The surface that this nanobody covered on a Staphylococcus peroxiredoxin was made up of a pair of strands with the turn between them, and neighboring loops. It offered both hydrophobic side chains and exposed backbone. No binding measurements entered this account: every structure and every outcome was computed.

Target sequence: MIEHDFYVKTHWEGGRNATGQISADHLNHEFSIPSELNGRGVGTNPDELLISAASGCITISLAATLERARLTFSKLIVNSKGTASLKDGLFKMEKIVHEPFIYVKTPSQKEKIENKINRLIKISDQNCMVSNSLRHNVKILIYPQVILE

Starting nanobody: QVQLQESGGGLVAAGGSLRLSCAASGNSVSNLYVGWYRQAPGKERELVASIFNAGFLDYADSVKGRFTISRDNAKNTVYLAMASLKPEDTAVYYCAAIPLGDLGGYRIRESDLAYWGQGTQVTVSS

Residues are numbered sequentially along each chain, not by an antibody scheme. At the start, the binder's F52 and F56 in CDR2 and Y106 in CDR3 gathered around target L37 and F91. Binder D58, Y59, R107 and I108 made hydrogen bonds to the target's K87–G89 turn, and framework D61 formed a salt bridge with K87. Each round was compared with the parent sequence, the best design up to that point.

## Round 1: S50A and Y106F

Binder S50 in CDR2 only grazed target L86, while Y106 lay against L37 and F91 and shared a backbone hydrogen bond with F91. The double swap was predicted to bind better and became the parent sequence.

F106 kept those contacts and added target I33, A50 made no lasting contact, and binder K64 no longer sat near the like-charged K87. Dropping the hydroxyl may have suited the ring's hydrophobic surroundings, but neither swap was tested alone.

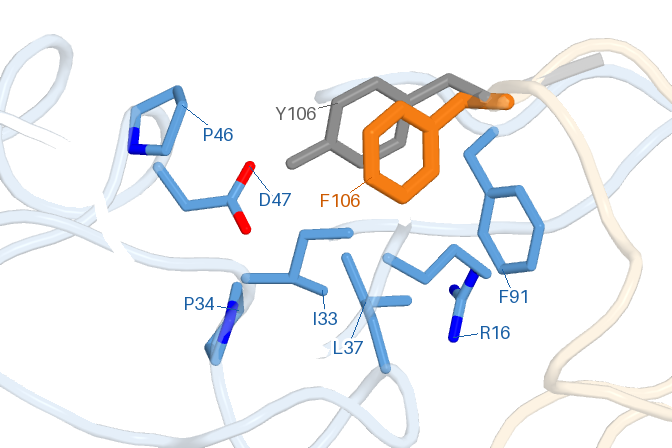
Y106F near target I33, L37 and F91, with the old side chain in gray, the new one in orange and target residues in blue. In every panel, a dashed line is a polar contact in that particular model; a bond that most other predictions lack is treated as absent in the text.

## Round 2: F56M

The binder's F56 ring spanned target L37, A84, S85, L86 and F91. Methionine here was predicted to diminish binding.

M56 reached only A84, L86 and F91. Binder I108 gained contact with F91, but F52 lost N38, F106 lost L37, and N53 lost its hydrogen bond to E36. A flexible chain probably supported this cluster less well than a broad ring.

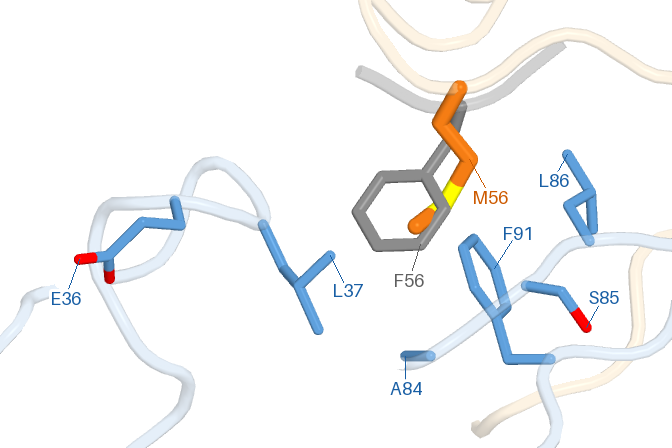
F56M beside target L37, A84, S85, L86 and F91.

## Round 3: F56M and G101A

The same swap of the F56 ring was paired with one at CDR3 G101, which brushed target R16. Together they were expected to hurt.

This time M56 retained all of the ring's partners, and A101 grazed N17. Binder L103 and I108 gained R16 and F91 respectively, while F52 again lost N38. Reaching the same residues may not have meant fitting them as closely, though the alanine's share was unknown.

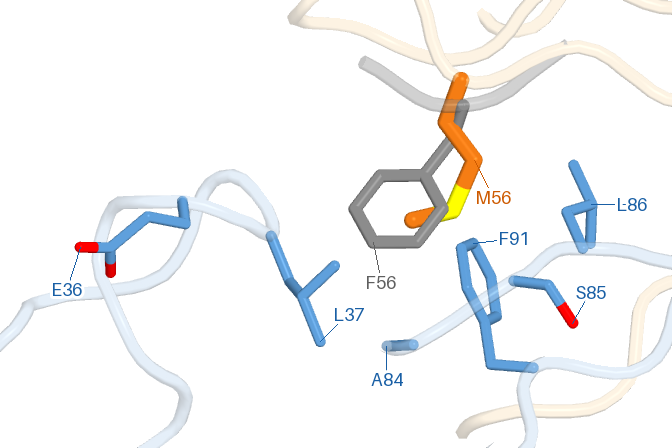
F56M, from the double swap, with target L37, A84, S85, L86 and F91.

## Round 4: Y59F and I108M

Both binder residues bonded through their backbones, Y59 in CDR2 to target K87 and I108 in CDR3 to G89. The pair was predicted to bind far worse.

The variant could not be placed reliably on the target. Both swaps preserved the backbone groups, so the earlier contacts did not explain the loss.

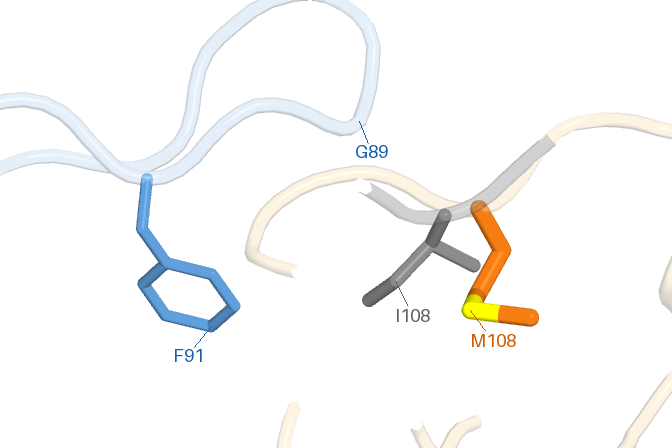
I108M, laid onto the earlier design's pose, near target G89 and F91.

## Round 5: Y59D

Binder Y59, whose link to the target was its backbone bond to K87, was now changed alone. Aspartate was predicted to diminish binding sharply.

No dependable pose emerged. The tyrosine side chain may have braced the nanobody itself, a role that its target contacts would not reveal.

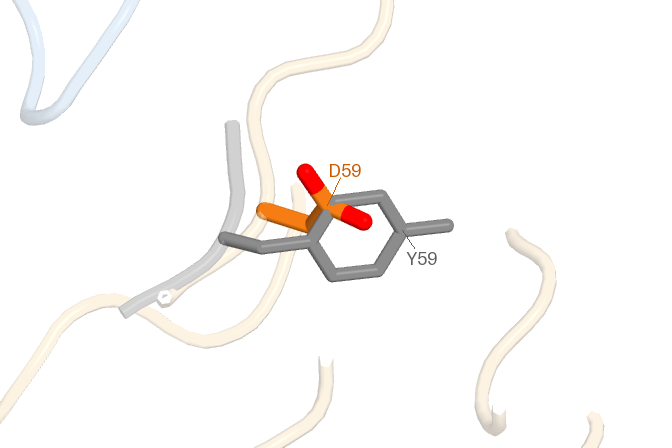
Y59D, with no target residue close enough to be drawn.

## Round 6: F52Y and N53R

In CDR2, F52 rested against target L37, N38 and F91, and N53 hydrogen-bonded to the backbone of E36. Swapping both was expected to hurt badly.

The binding geometry became uncertain. An added hydroxyl might have crowded the hydrophobic patch, or arginine might have been too long for the backbone bond; the two effects could not be separated.

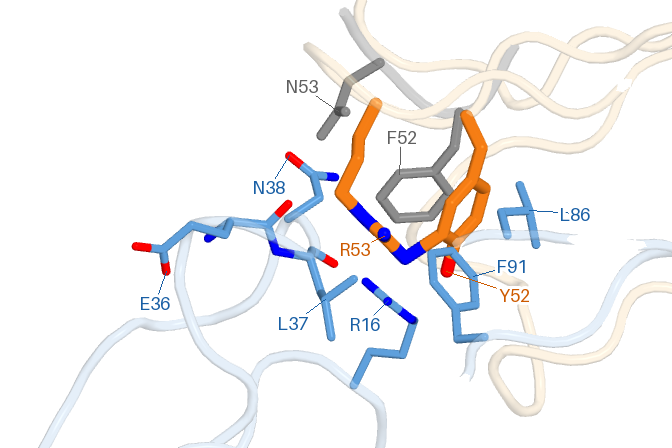
F52Y and N53R, laid onto the earlier design's pose, near target E36, L37, N38 and F91.

## Round 7: F52N

This swap put a small amide in place of the binder ring that touched target L37, N38 and F91. The variant was predicted to bind much worse.

Its position on the target was unresolved. Asparagine probably left a gap and brought polar atoms to a surface with little to satisfy them.

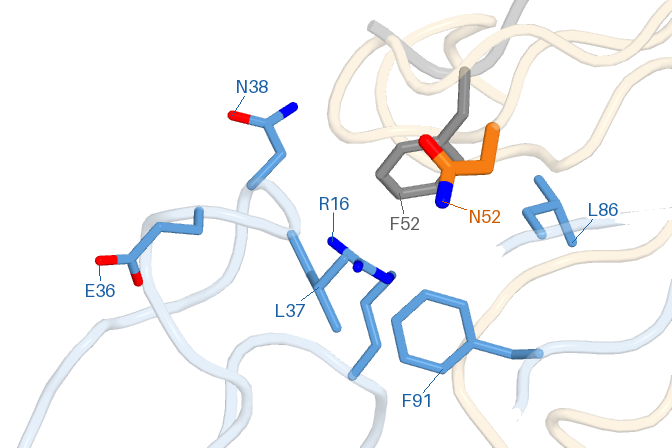
F52N facing target L37, N38 and F91.

## Round 8: G55R

Binder G55 in CDR2 had no persistent contact with the target. Arginine was predicted to boost binding, and the swap was carried forward.

R55 lay against target E36. The long side chain likely added contact area, and its positive charge may have complemented the glutamate, although no salt bridge was identified.

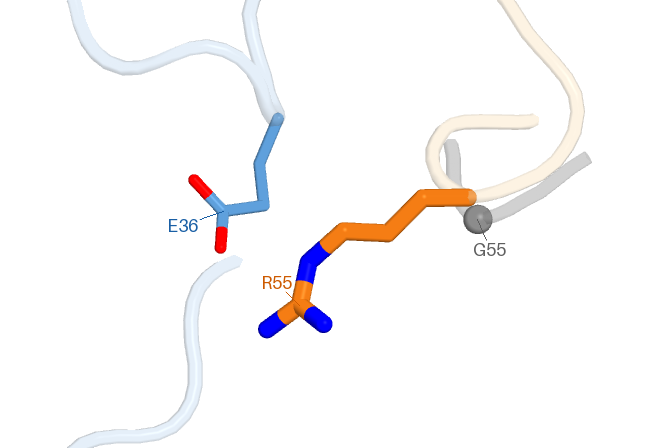
G55R next to target E36.

## Round 9: R55Y and D58H

Binder R55 touched target E36, while D58 in CDR2 leaned on L86 and K87 and hydrogen-bonded to the backbone of D88 and G89. The combination was predicted to bind far worse.

No trustworthy complex was obtained. Histidine may have been unable to copy the carboxylate's hold on the turn, but the loss of arginine could also have contributed.

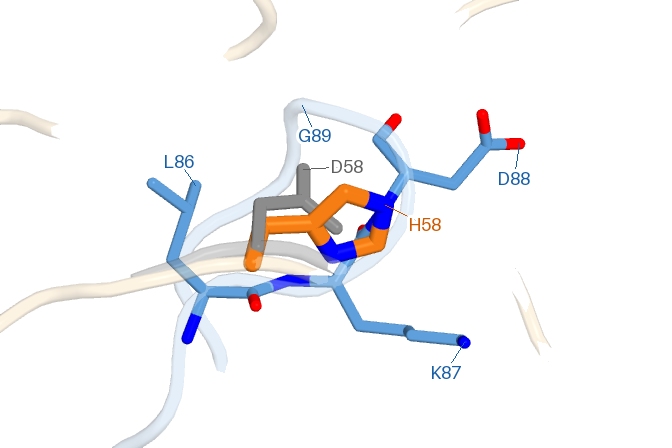
D58H, laid onto the earlier design's pose, at target L86, K87, D88 and G89.

## Round 10: G101D

In the current parent sequence, CDR3 G101 made no consistent contact with the target. Aspartate was expected to help, and this variant became the new parent.

D101 formed a hydrogen bond to target N17. Its carboxylate offered an acceptor that neither glycine nor the earlier alanine side chain could provide, which plausibly accounted for the gain.

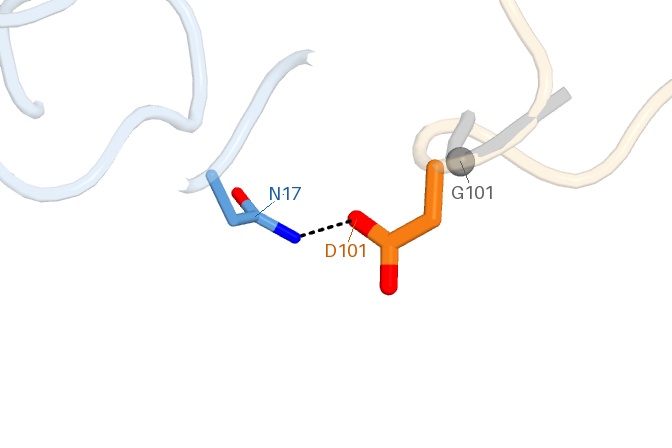
G101D beside target N17.

## Round 11: N53H

Binder N53, hydrogen-bonded to the backbone of target E36, was this time swapped alone. Histidine was predicted to diminish binding greatly.

The modelled complex was too uncertain to interpret. Histidine can donate a hydrogen bond, but like arginine in round 6 it is bulkier than asparagine and may have missed the required geometry.

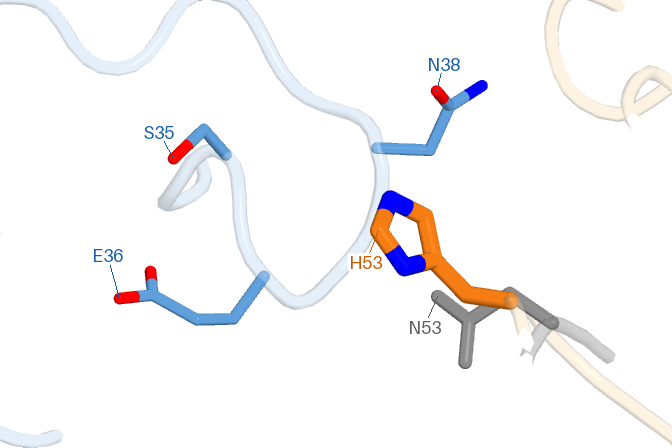
N53H near target S35, E36 and N38.

## Round 12: F56K and D58S

Binder F56 covered target L37, F91 and the A84–L86 strand, and D58 held the backbone of the adjoining turn. Changing both was expected to hurt severely.

The nanobody found no convincing placement. Lysine brought charge to a hydrophobic site and serine was probably too short for the turn, so either could have been responsible.

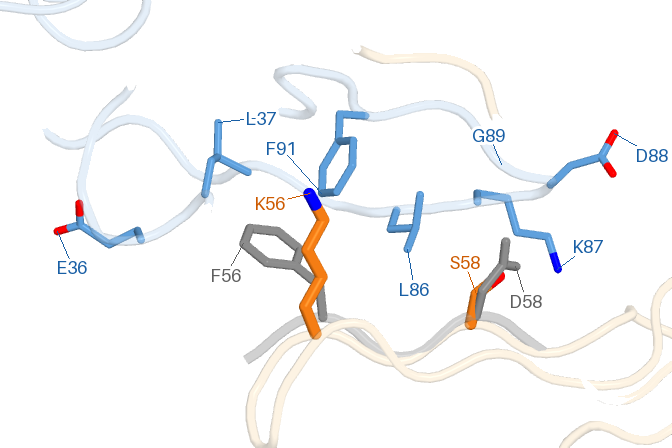
F56K and D58S, laid onto the earlier design's pose, near target L37, L86, K87, D88, G89 and F91.

## Round 13: F56L

Leucine replaced the binder ring that stretched across target L37, A84, S85, L86 and F91. This design was predicted to bind worse.

L56 let go of L37 and L86. Binder F52 lost N38 and R55 lost E36, although I108 gained F91. As with methionine, hydrophobicity seemed insufficient without the ring's breadth.

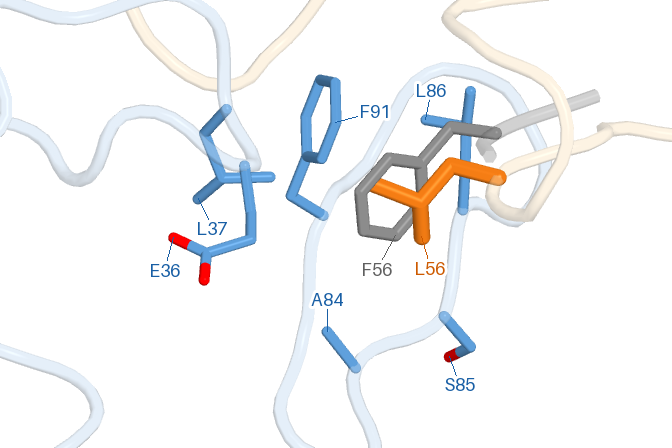
F56L among target L37, A84, S85, L86 and F91.

## Round 14: F52L

Leucine was next tried at binder F52, the ring against target L37, N38 and F91. It was predicted to diminish binding substantially.

L52 kept L37 and F91 but lost N38, and binder F106 lost I33. New contacts from F56 to target E36 and from L103 to R16 did not compensate. The smaller side chain may have let the neighboring rings shift.

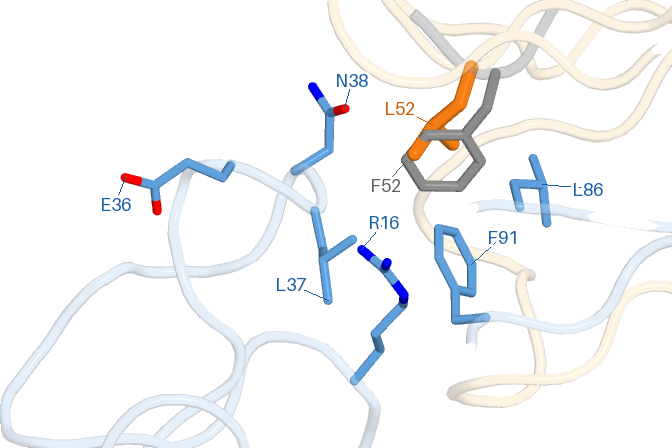
F52L with target L37, N38 and F91.

## Round 15: I108L

Binder I108 met the target through a backbone hydrogen bond with G89. Its isomer leucine was expected to hurt.

L108 kept that bond and also pressed against G89, but binder F106 lost its backbone bond with F91. Moving the side-chain branch may have nudged CDR3 out of alignment with the target strand.

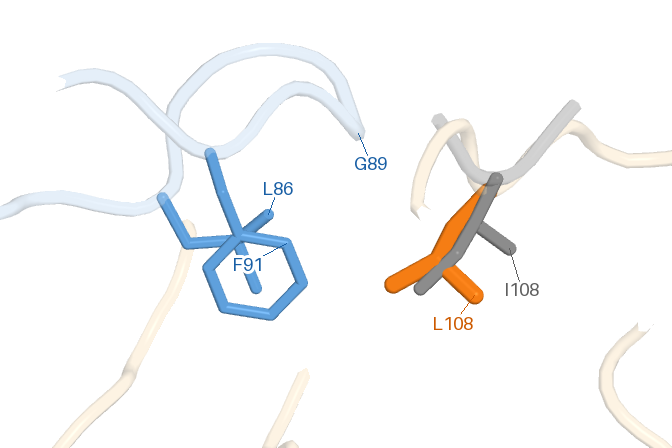
I108L near target L86, G89 and F91.

## Round 16: F52M

Methionine took the place of binder F52, which sat against target L37, N38 and F91. The result was predicted to bind far worse.

M52 touched the same residues and binder L103 gained R16, yet F106 lost I33, as it had with leucine. The contacts hardly explained so large a drop; the ring's flat, rigid shape may have been what mattered.

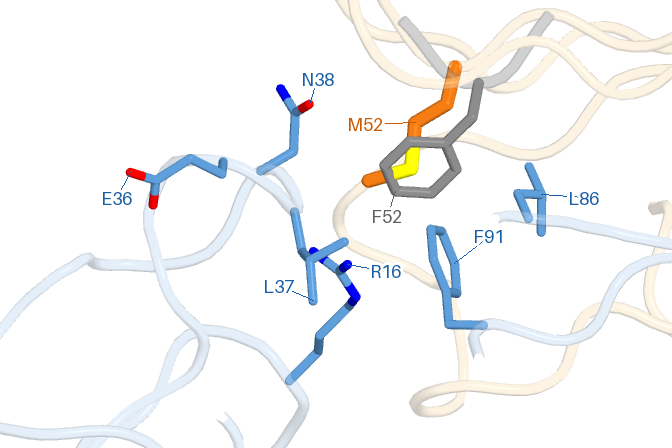
F52M against target L37, N38 and F91.

## Round 17: G104P and A114D

Neither G104 nor A114, both in the binder's CDR3, had a stable contact with the target. The pair was predicted to boost binding and was kept.

The new residues made no lasting contact either, so the interface offered no direct explanation. Proline may have stiffened the loop in a useful shape, but its effect was not separated from the aspartate's.

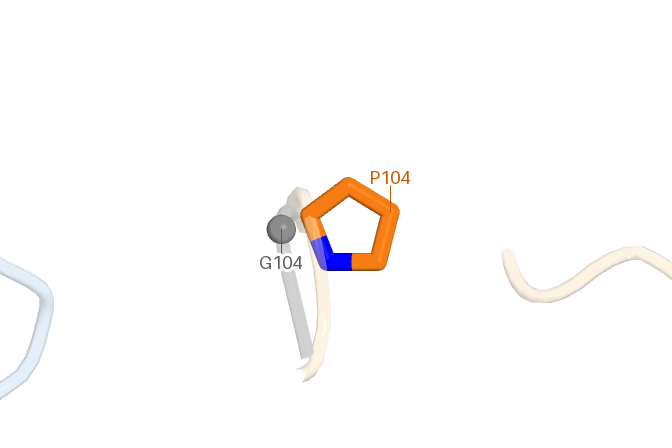
G104P, with no target residue near enough to be drawn.

## The resulting design

The best design came from round 17 and carried S50A, G55R, G101D, G104P, Y106F and A114D. It was predicted to bind far better than the starting nanobody, with a confidently modelled interface.

Final nanobody: QVQLQESGGGLVAAGGSLRLSCAASGNSVSNLYVGWYRQAPGKERELVAAIFNARFLDYADSVKGRFTISRDNAKNTVYLAMASLKPEDTAVYYCAAIPLDDLPGFRIRESDLDYWGQGTQVTVSS

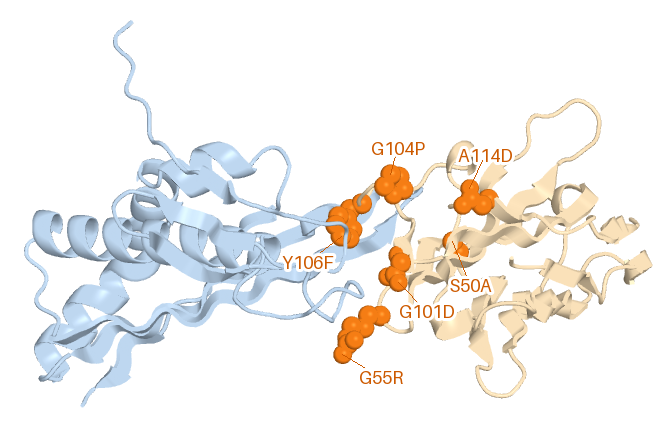
The whole final complex, with the target in pale blue, the binder in pale orange and side chains that differ from the start as orange spheres.

The predictions favored a cluster of phenylalanines at binder positions 52, 56 and 106 around target L37 and F91. Leucine and methionine fell short at both 52 and 56, with the larger penalty at 52. Support for F106 was less direct, because it arrived together with A50.

Around that core, the predictions favored keeping N53 for the backbone of target E36, and D58 for the backbone of D88 and G89, although D58 was only changed in pairs. Y59 and I108 were also best left alone, even though they bonded through their backbones. The clearest predicted gains came from giving edge glycines a side chain suited to a nearby target residue: arginine at 55 for E36 and aspartate at 101 for N17. The swaps to avoid, by these predictions, were those that removed the core rings, put bulk at 53 or disturbed the residues holding the K87–G89 turn.